User: The target is a DNA primase from Bacillota, possibly just one domain of it: MKHTQAAEIIDNFESTFADKRPIPETLELIWLKKAVSRFSVELKPLVFDEEILEFDTELSPYEIDILAEFMKQLYQERQVSFINKHMSVETKDISIDKYNGGKKAVKAELDYITNKTNDMINKQKALSQV

The starting binder is this nanobody: QVQLQESGGGLEQPGGSLRLSCATSGVTDNIEVTGWYRQAPGKQRELVATFRFPGLTLYADFVEGRFTISRDNAKNTVYLQMNGLRPEDTAVYYCHADRTDYETDIEYSYWGQGTQVTVSS

This is the structural model for those sequences.
């Protein structure tokens, strides 16, 4: 039986960026573990072995996509948090960031990702309910 | 512990250029945010530019495209290229970094000792 590897989800997550981003591997692993926990609460329990970085079974492509999208949501939440942290002084309305655009664009992207993850969860739940 | 050391300040004429450097040493893993602040005498410290990953950079409105923040990951060094300098840019410039403990989400802020930039006619 094939066991889905952590790298399969992380590679999927990284592929969603238009360019390579040097995100620390430690942080990506933490986001993966949080995504597994969220998946386990909202959909079905997953067994992930943190020492060998693999699941106890083969995940479907859609399940891998869901986990990767949860990781993308965590990434985007940190970007929004950074903007909010720096909103208090003289930094109104202008961001020079060729990847994300301005402050409103970064927040709108989080809203989009949040809606997308909720839609994916609902679709997966509908498939699981007979 | 994280230690920040600024350099590259000095005296310049209006319209001139300076490049500030901030070398980071000590426990440097998990530093997600680096940036530059400045403080003129009698004023509050204010953001100049800040950077989180190669994906999100913020500049203060007064920068007006004149300054650029950049990073050399191999040297653990962050730069502020300052062009089109004006007398109102006169201040002590401080390097800032946030280190995040990813398991607790606690952020630790670190500041350099500052480097003086003076722009006089």
């Amino acid at each position: 039986m094939k066991h889905t590897q952590a790298a399969e989800i992380i590679d999927n997550f990284e592929s969603t960026f238009a360019d390579k981003r040097p995100i620390p591997e430690t942080l990506e692993l933490i986001w993966l573990k949080k995504a597994v926990s969220r998946f386990s609460v909202e959909l079905k329990p997953l067994v992930f072995d943190e020492e060998i970085l693999e699941f106890d079974t083969e995940l479907s492509p859609y399940e891998i996509d869901i986990l990767a999208e949860f990781m993308k949501q965590l990434y985007q939440e940190r970007q929004v948090s950074f903007i909010n942290k720096h909103m208090s002084v003289e930094t109104k309305d202008i961001s020079i960031d060729k990847y994300n655009g301005g402050k409103k664009a970064v927040k709108a992207e989080l809203d989009y990702i949040t809606n997308k993850t909720n839609d994916m969860i609902n679709k997966q739940k509908a498939l699981s309910q007979v | 512990q994280v230690q920040l050391q600024e350099s590259g300040g000095g005296l310049e004429q209006p319209g001139g250029s300076l490049r500030l450097s901030c070398a980071t040493s000590g426990v440097t893993d998990n530093i997600e945010v680096t940036g530059w602040y400045r403080q003129a005498p009698g004023k509050q410290r204010e953001l100049v530019a800040t950077f989180r990953f190669p994906g999100l950079t913020l500049y203060a409105d007064f920068v007006e495209g004149r300054f650029t923040i950049s990073r050399d990951n191999a040297k653990n060094t962050v730069y502020l290229q300052m062009n089109g300098l004006r007398p109102e840019d006169t201040a002590v410039y401080y390097c800032h970094a946030d280190r995040t403990d990813y398991e607790t989400d606690i952020e630790y802020s670190y500041w350099g000792q500052g480097t003086q930039v003076t722009v006089s006619s």

Where do they meet?

Model: Mostly on a helical face of the target. The nanobody's CDR1 and CDR2 gather around target Phe82, while CDR3 reaches target Leu27 and Ile30 and pairs acidic residues with target Arg78 and Lys85. Numbering is sequential along each chain, with no antibody scheme. All structures and binding effects here come from computational prediction, not measurement. Each candidate is compared with the reference, the best design so far.

User: In the nanobody's CDR2, Arg52 lies against target Gln79 and Phe82, close to Arg78. Would p.Arg52Asn impair recognition?

Model: No, recognition is predicted to improve, and this becomes the reference. Asn52 keeps the Phe82 contact and hydrogen-bonds to Gln79. Gaining that bond and removing a positive charge beside Arg78 probably outweigh a lost backbone hydrogen bond at nanobody Gly55.

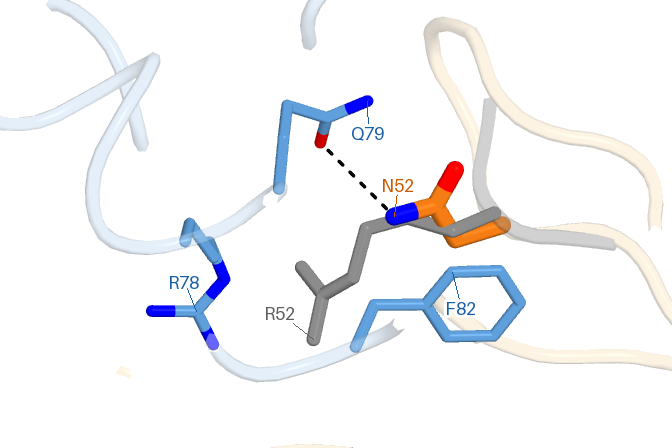
The p.Arg52Asn site with target Arg78, Gln79 and Phe82, showing the old side chain in gray, the new one in orange and target residues in blue. These views use one predicted model apiece and draw its polar contacts as dashes; the text follows the consensus of the predictions, so the two can differ.

User: Besides Asn52, CDR2 has Pro54 against target Ile23 and Tyr75, and CDR3 has Glu103 against target Ile30. Is binding worse or better with p.Asn52Leu, p.Pro54Ile and p.Glu103Leu together?

Model: Much worse, by prediction, with no reliable bound arrangement. Leucine cannot make the hydrogen bond to Gln79, which may matter, but no single substitution can be blamed.

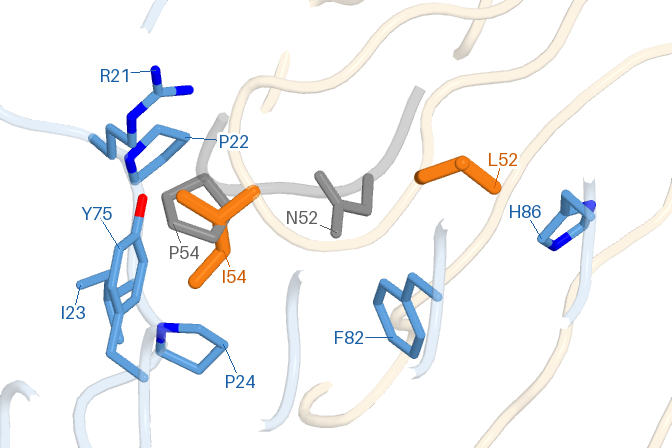
The p.Pro54Ile and p.Asn52Leu sites, with target residues including Ile23, Tyr75 and Phe82.

User: CDR1's Glu32 forms a salt bridge with target Arg78, CDR2's Thr57 grazes target Tyr99, and Glu103 meets Ile30. Which binds more tightly, the reference or a candidate with p.Glu32Gln, p.Thr57Ile and p.Glu103Leu?

Model: The reference, by a wide predicted margin. The candidate cannot be placed with confidence. Neutralizing Glu32 is a plausible cause, though that change is not isolated.

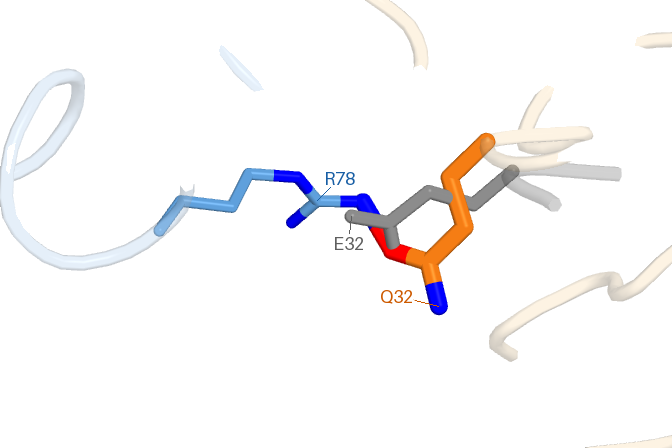
The p.Glu32Gln site beside target Arg78.

User: CDR2's Leu58 rests on target Phe82 and His86. Is it true that p.Leu58Ile would impair recognition?

Model: Not true; predicted recognition holds steady, and the reference stays. Ile58 keeps both contacts and adds target Thr91 and Ile94 with no clear benefit. Either hydrophobic isomer seems to fit.

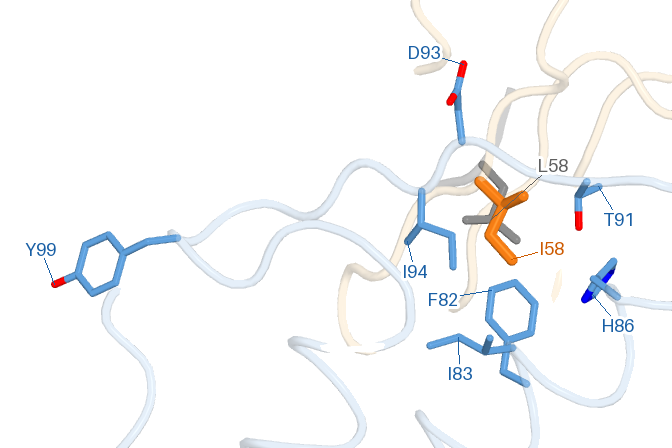
The p.Leu58Ile site, with target residues including Phe82, His86, Thr91 and Ile94.

User: CDR1's Val33 touches target Phe82. Does p.Val33Tyr make binding worse or better?

Model: Better in the prediction, so it is carried forward. Tyr33 spans target Phe82, Lys85 and His86. Its broad ring probably covers this partly aromatic surface more fully than a small valine can.

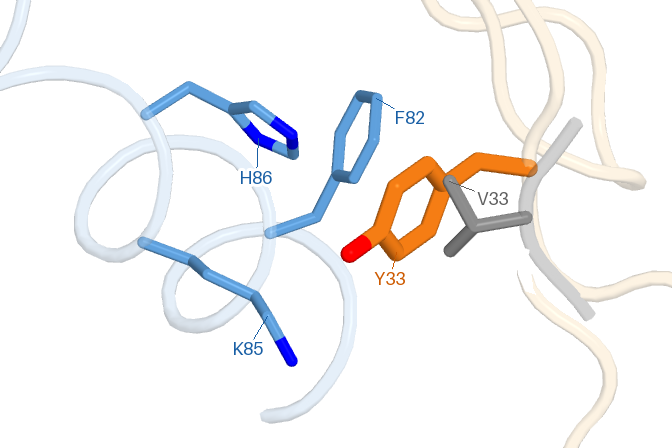
The p.Val33Tyr site with target Phe82, Lys85 and His86.

User: In CDR2, Thr50 shares target Phe82 and His86 with Tyr33, and Phe53 lies on target Ile23, Pro24 and Leu27. How does combining p.Tyr33Leu, p.Thr50Leu and p.Phe53Leu compare with the reference?

Model: The reference is expected to bind far more tightly. The nanobody shifts: Leu33 loses Lys85, Leu50 loses Phe82, and Leu53 trades Pro24 and Leu27 for Tyr75. Removing two aromatic rings may spoil the fit, but the three effects cannot be separated.

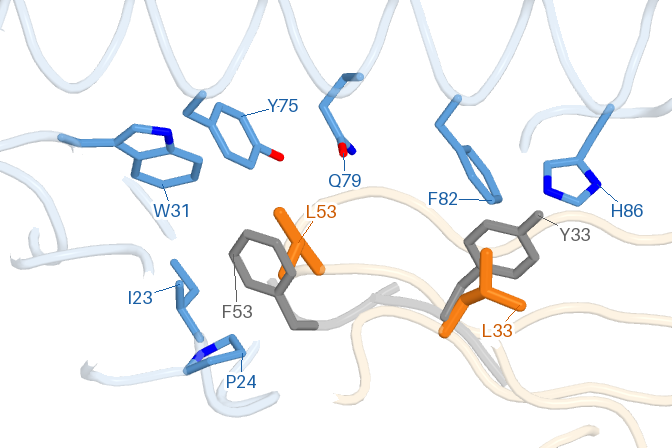
The p.Phe53Leu and p.Tyr33Leu sites, with the old binder laid onto the new pose and target residues including Ile23, Pro24, Phe82 and His86.

User: Nanobody Glu103 now just brushes target Thr26 and Ile30. Would p.Glu103Leu alone impair recognition?

Model: No, the prediction is essentially unchanged, and Glu103 stays. Leu103 settles against Thr26, apparently too peripheral a contact to matter. This suggests that the other substitutions caused the losses in both earlier combinations containing it.

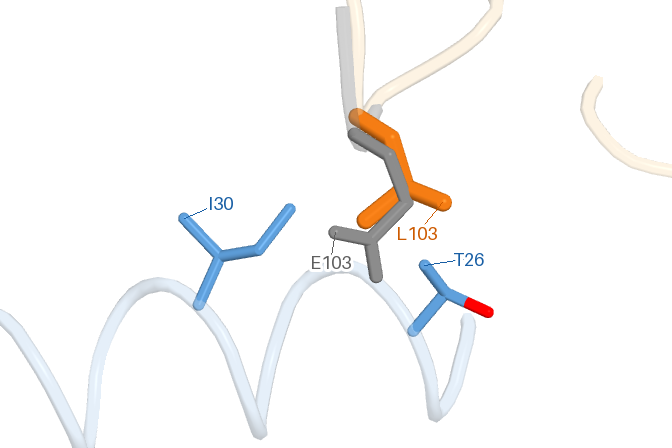
The p.Glu103Leu site with target Thr26 and Ile30.

User: CDR3's Thr100 makes only faint contact with target Arg78. Is binding worse or better with p.Thr100Trp?

Model: Neither; computed binding is about the same, so the reference stands. Trp100 lies against target Leu27 and Arg78, and nanobody Glu107 gains a salt bridge to Arg78. However, nanobody Tyr102 loses Arg78 and Pro54 loses Gln79, so gains and losses may cancel.

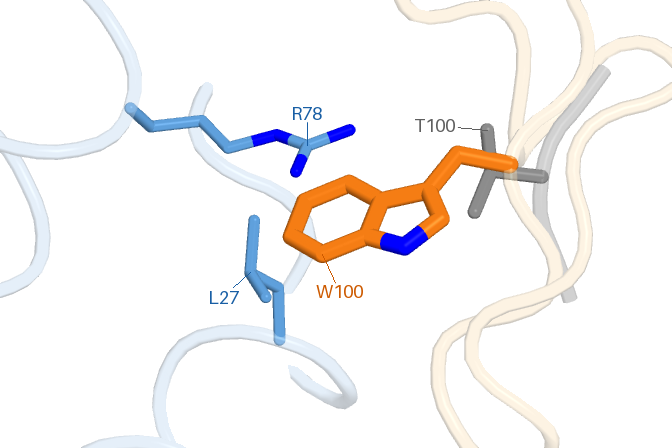
The p.Thr100Trp site with target Leu27 and Arg78.

User: CDR3's Tyr102 sits against target Pro24, Leu27 and Arg78. Which binds more tightly, the p.Tyr102Ala candidate or the reference?

Model: The reference, and the predicted gap is large. The nanobody moves, leaving Ala102 touching only target Ile30. New polar contacts with target Thr26 and Lys34 do not compensate, which suggests that the ring anchors CDR3 on a largely nonpolar patch.

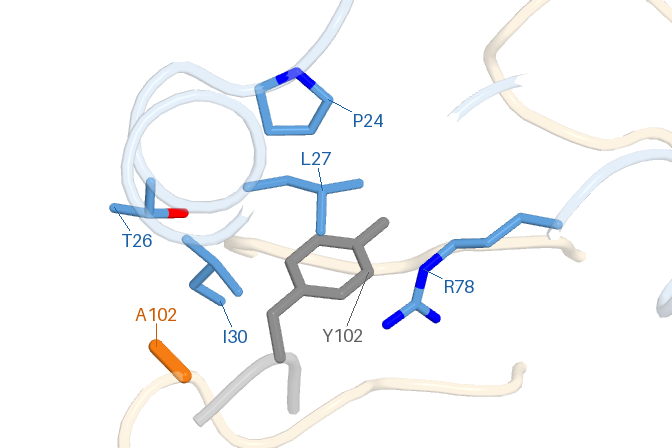
The p.Tyr102Ala site with target Pro24, Thr26, Leu27, Ile30 and Arg78.

User: In CDR2, Phe53 covers target Ile23, Pro24 and Leu27; Leu56 meets Gln79, Phe82, Ile83 and Val106; and Leu58 meets Phe82, Ile83 and His86. Would p.Phe53Val, p.Leu56Pro and p.Leu58Ala together impair recognition?

Model: Yes, severely in the prediction, which yields no dependable complex. All three remove hydrophobic bulk, and proline also restricts the backbone. Either effect could be responsible.

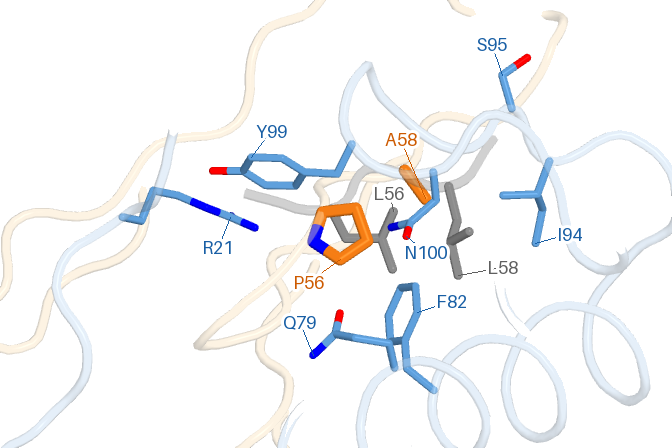
The p.Leu56Pro and p.Leu58Ala sites, with target residues including Gln79, Phe82 and Ile94.

User: Nanobody Pro54 contacts target Tyr75 and Gln79, Tyr59 in CDR2 contacts target Asp97 and Tyr99, and Thr100 grazes Arg78. Is binding worse or better with p.Pro54Val, p.Tyr59Phe and p.Thr100Trp?

Model: Predicted binding is better, and all three enter the reference. Val54 keeps Tyr75, Phe59 only skims target Ser95 and Asp97, and Trp100 lies on Leu27 and Arg78. Salt bridges form from nanobody Glu32 to Lys85, and from Asp105 and Glu107 to Arg78, which may explain the gain. Since p.Thr100Trp alone is neutral, at least one of the other changes seems necessary.

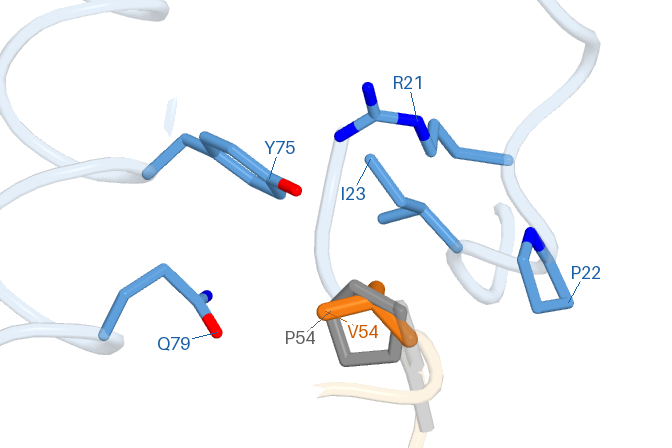
The p.Pro54Val site, with target residues including Ile23, Tyr75 and Gln79.

User: Nanobody Tyr33 now rests on target Phe82 and His86. Between p.Tyr33Ile and the reference, which binds more tightly?

Model: The prediction favors the reference. Ile33 reaches only Phe82, and as the nanobody shifts, its Trp100 leaves Leu27 and Arg78, and Asp98 replaces Glu32 as the partner of Lys85. The tyrosine may help set the orientation of the whole binder.

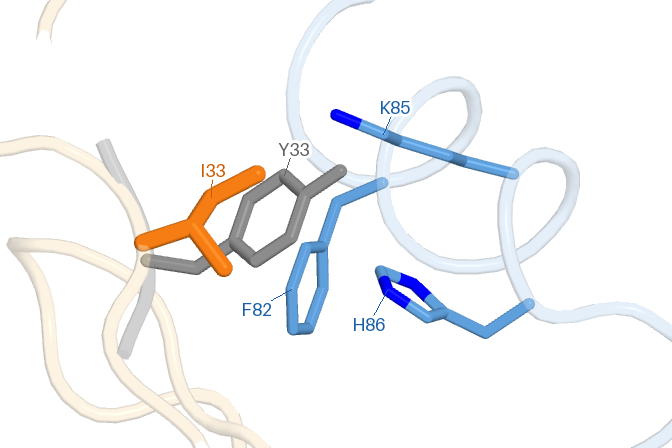
The p.Tyr33Ile site with target Phe82, Lys85 and His86.

User: Nanobody Leu56 nestles against target Gln79, Phe82 and Ile83. Is it true that p.Leu56Phe would impair recognition?

Model: True, predicted recognition is weaker, so Leu56 stays. Phe56 keeps those neighbors and adds target Ile96 and Val106, so the contacts do not explain the loss. Perhaps the rigid ring fits less comfortably.

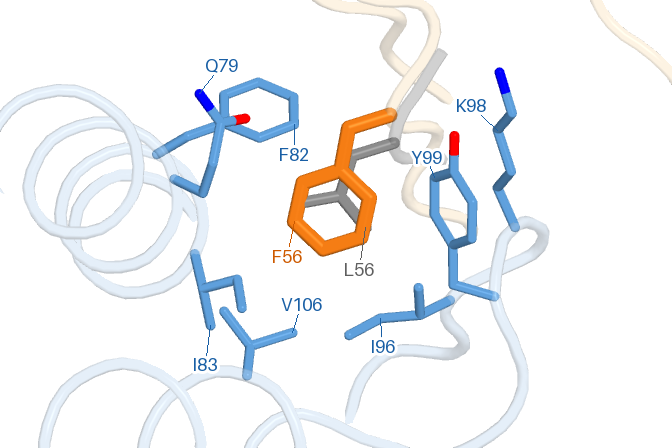
The p.Leu56Phe site, with target residues including Gln79, Phe82, Ile83, Ile96 and Val106.

User: Nanobody Asn52 still hydrogen-bonds to target Gln79 and touches Phe82. Does p.Asn52Lys make binding worse or better?

Model: Far worse, as modelled, with no trustworthy placement on the target. Lysine probably forfeits the hydrogen bond and returns positive charge near target Arg78. Charge may not be the whole story, since the starting design does dock with arginine here.

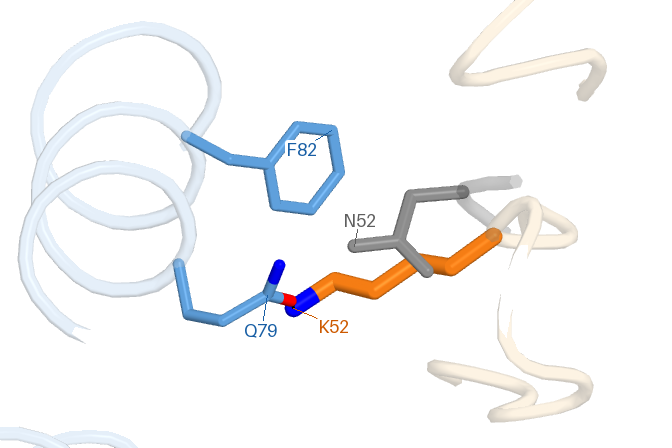
The p.Asn52Lys site with target Gln79 and Phe82.

User: Nanobody Leu58 now touches target Phe82, Ile83, His86 and Ile96. Which binds more tightly, the p.Leu58Arg candidate or the reference?

Model: The reference is predicted to. Arg58 loses Ile96 but reaches target Asn100 and hydrogen-bonds to the backbone of target Gly101. The nanobody shifts, breaking its Glu32 salt bridge to Lys85. A long, charged side chain probably suits this hydrophobic spot less well than leucine or isoleucine.

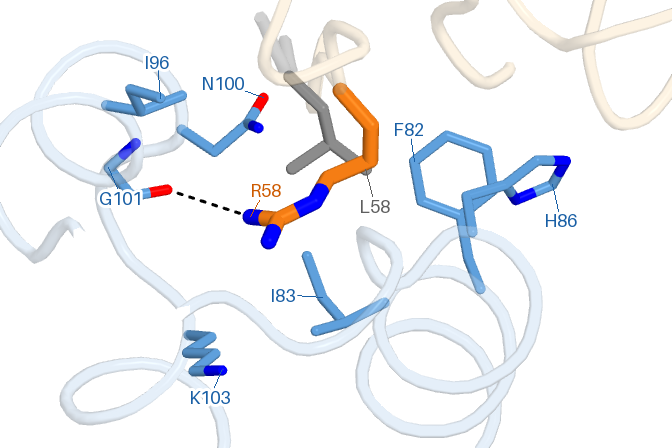
The p.Leu58Arg site, with target residues including Phe82, His86, Ile96, Asn100 and Gly101.

User: Nanobody Glu103 is in light contact with target Ile30. Would p.Glu103His impair recognition?

Model: No, it is expected to stay level, and the reference is kept. His103 sits more firmly on Ile30, yet like leucine it brings no clear gain, consistent with a tolerant position at the rim.

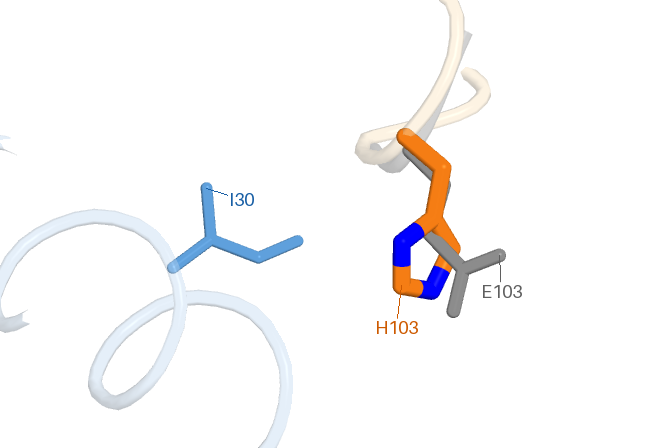
The p.Glu103His site beside target Ile30.

User: With nanobody Tyr33 on target Phe82 and His86, is binding worse or better with p.Tyr33Leu alone?

Model: Much worse, according to the prediction. Leu33 touches Phe82 and Lys85 but misses His86. The nanobody shifts, again losing the Trp100 contacts and the Glu32 bridge to Lys85. Valine, isoleucine and leucine all trail tyrosine, so hydrophobicity alone seems insufficient here.

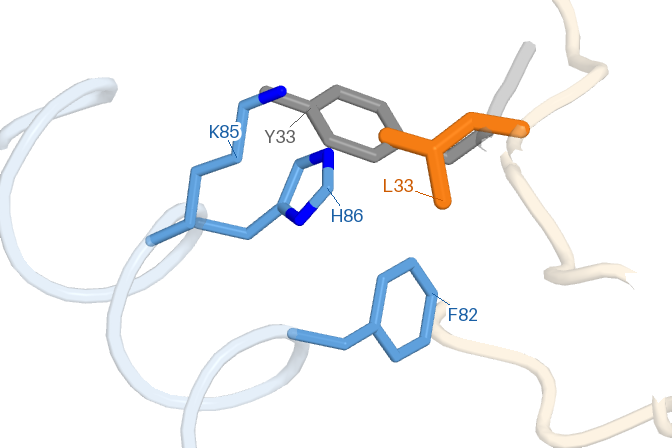
The p.Tyr33Leu site with target Phe82, Lys85 and His86.

User: Which design is best overall?

Model: The one carrying p.Val33Tyr, p.Arg52Asn, p.Pro54Val, p.Tyr59Phe and p.Thr100Trp. It is predicted to bind far better than the starting nanobody, though its modelled interface is only moderately confident.

Its sequence is: QVQLQESGGGLEQPGGSLRLSCATSGVTDNIEYTGWYRQAPGKQRELVATFNFVGLTLFADFVEGRFTISRDNAKNTVYLQMNGLRPEDTAVYYCHADRWDYETDIEYSYWGQGTQVTVSS

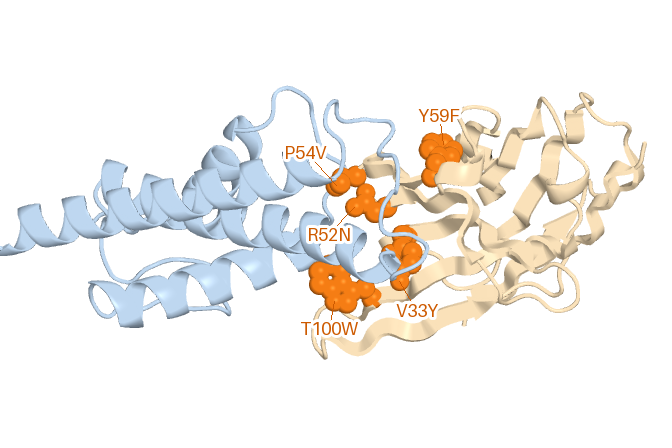
The whole final complex, with the target in pale blue, the binder in pale orange and side chains that differ from the start as orange spheres.

User: What does this target want from a binder?

Model: The predictions favor close coverage of target Phe82 and its neighbors, with tyrosine at nanobody position 33, leucine at 56, and leucine or isoleucine at 58. At 52 they favor a short, neutral asparagine that hydrogen-bonds to target Gln79.

On the target's patch around Pro24 and Leu27, they favor keeping nanobody Tyr102. Phe53 and Trp100 also lie there, but Phe53 is never changed alone, and Trp100 helps, if at all, only in combination. Nanobody Glu32, Asp105 and Glu107 complement the target's positive Arg78 and Lys85, although their individual contributions are not established. Position 103 appears tolerant.

The predictions argue against positive charge at nanobody positions 52 and 58, aliphatic residues at 33, phenylalanine at 56, alanine at 102, and trimming several hydrophobic CDR2 side chains at once. Extra contacts alone do not reliably improve predicted binding.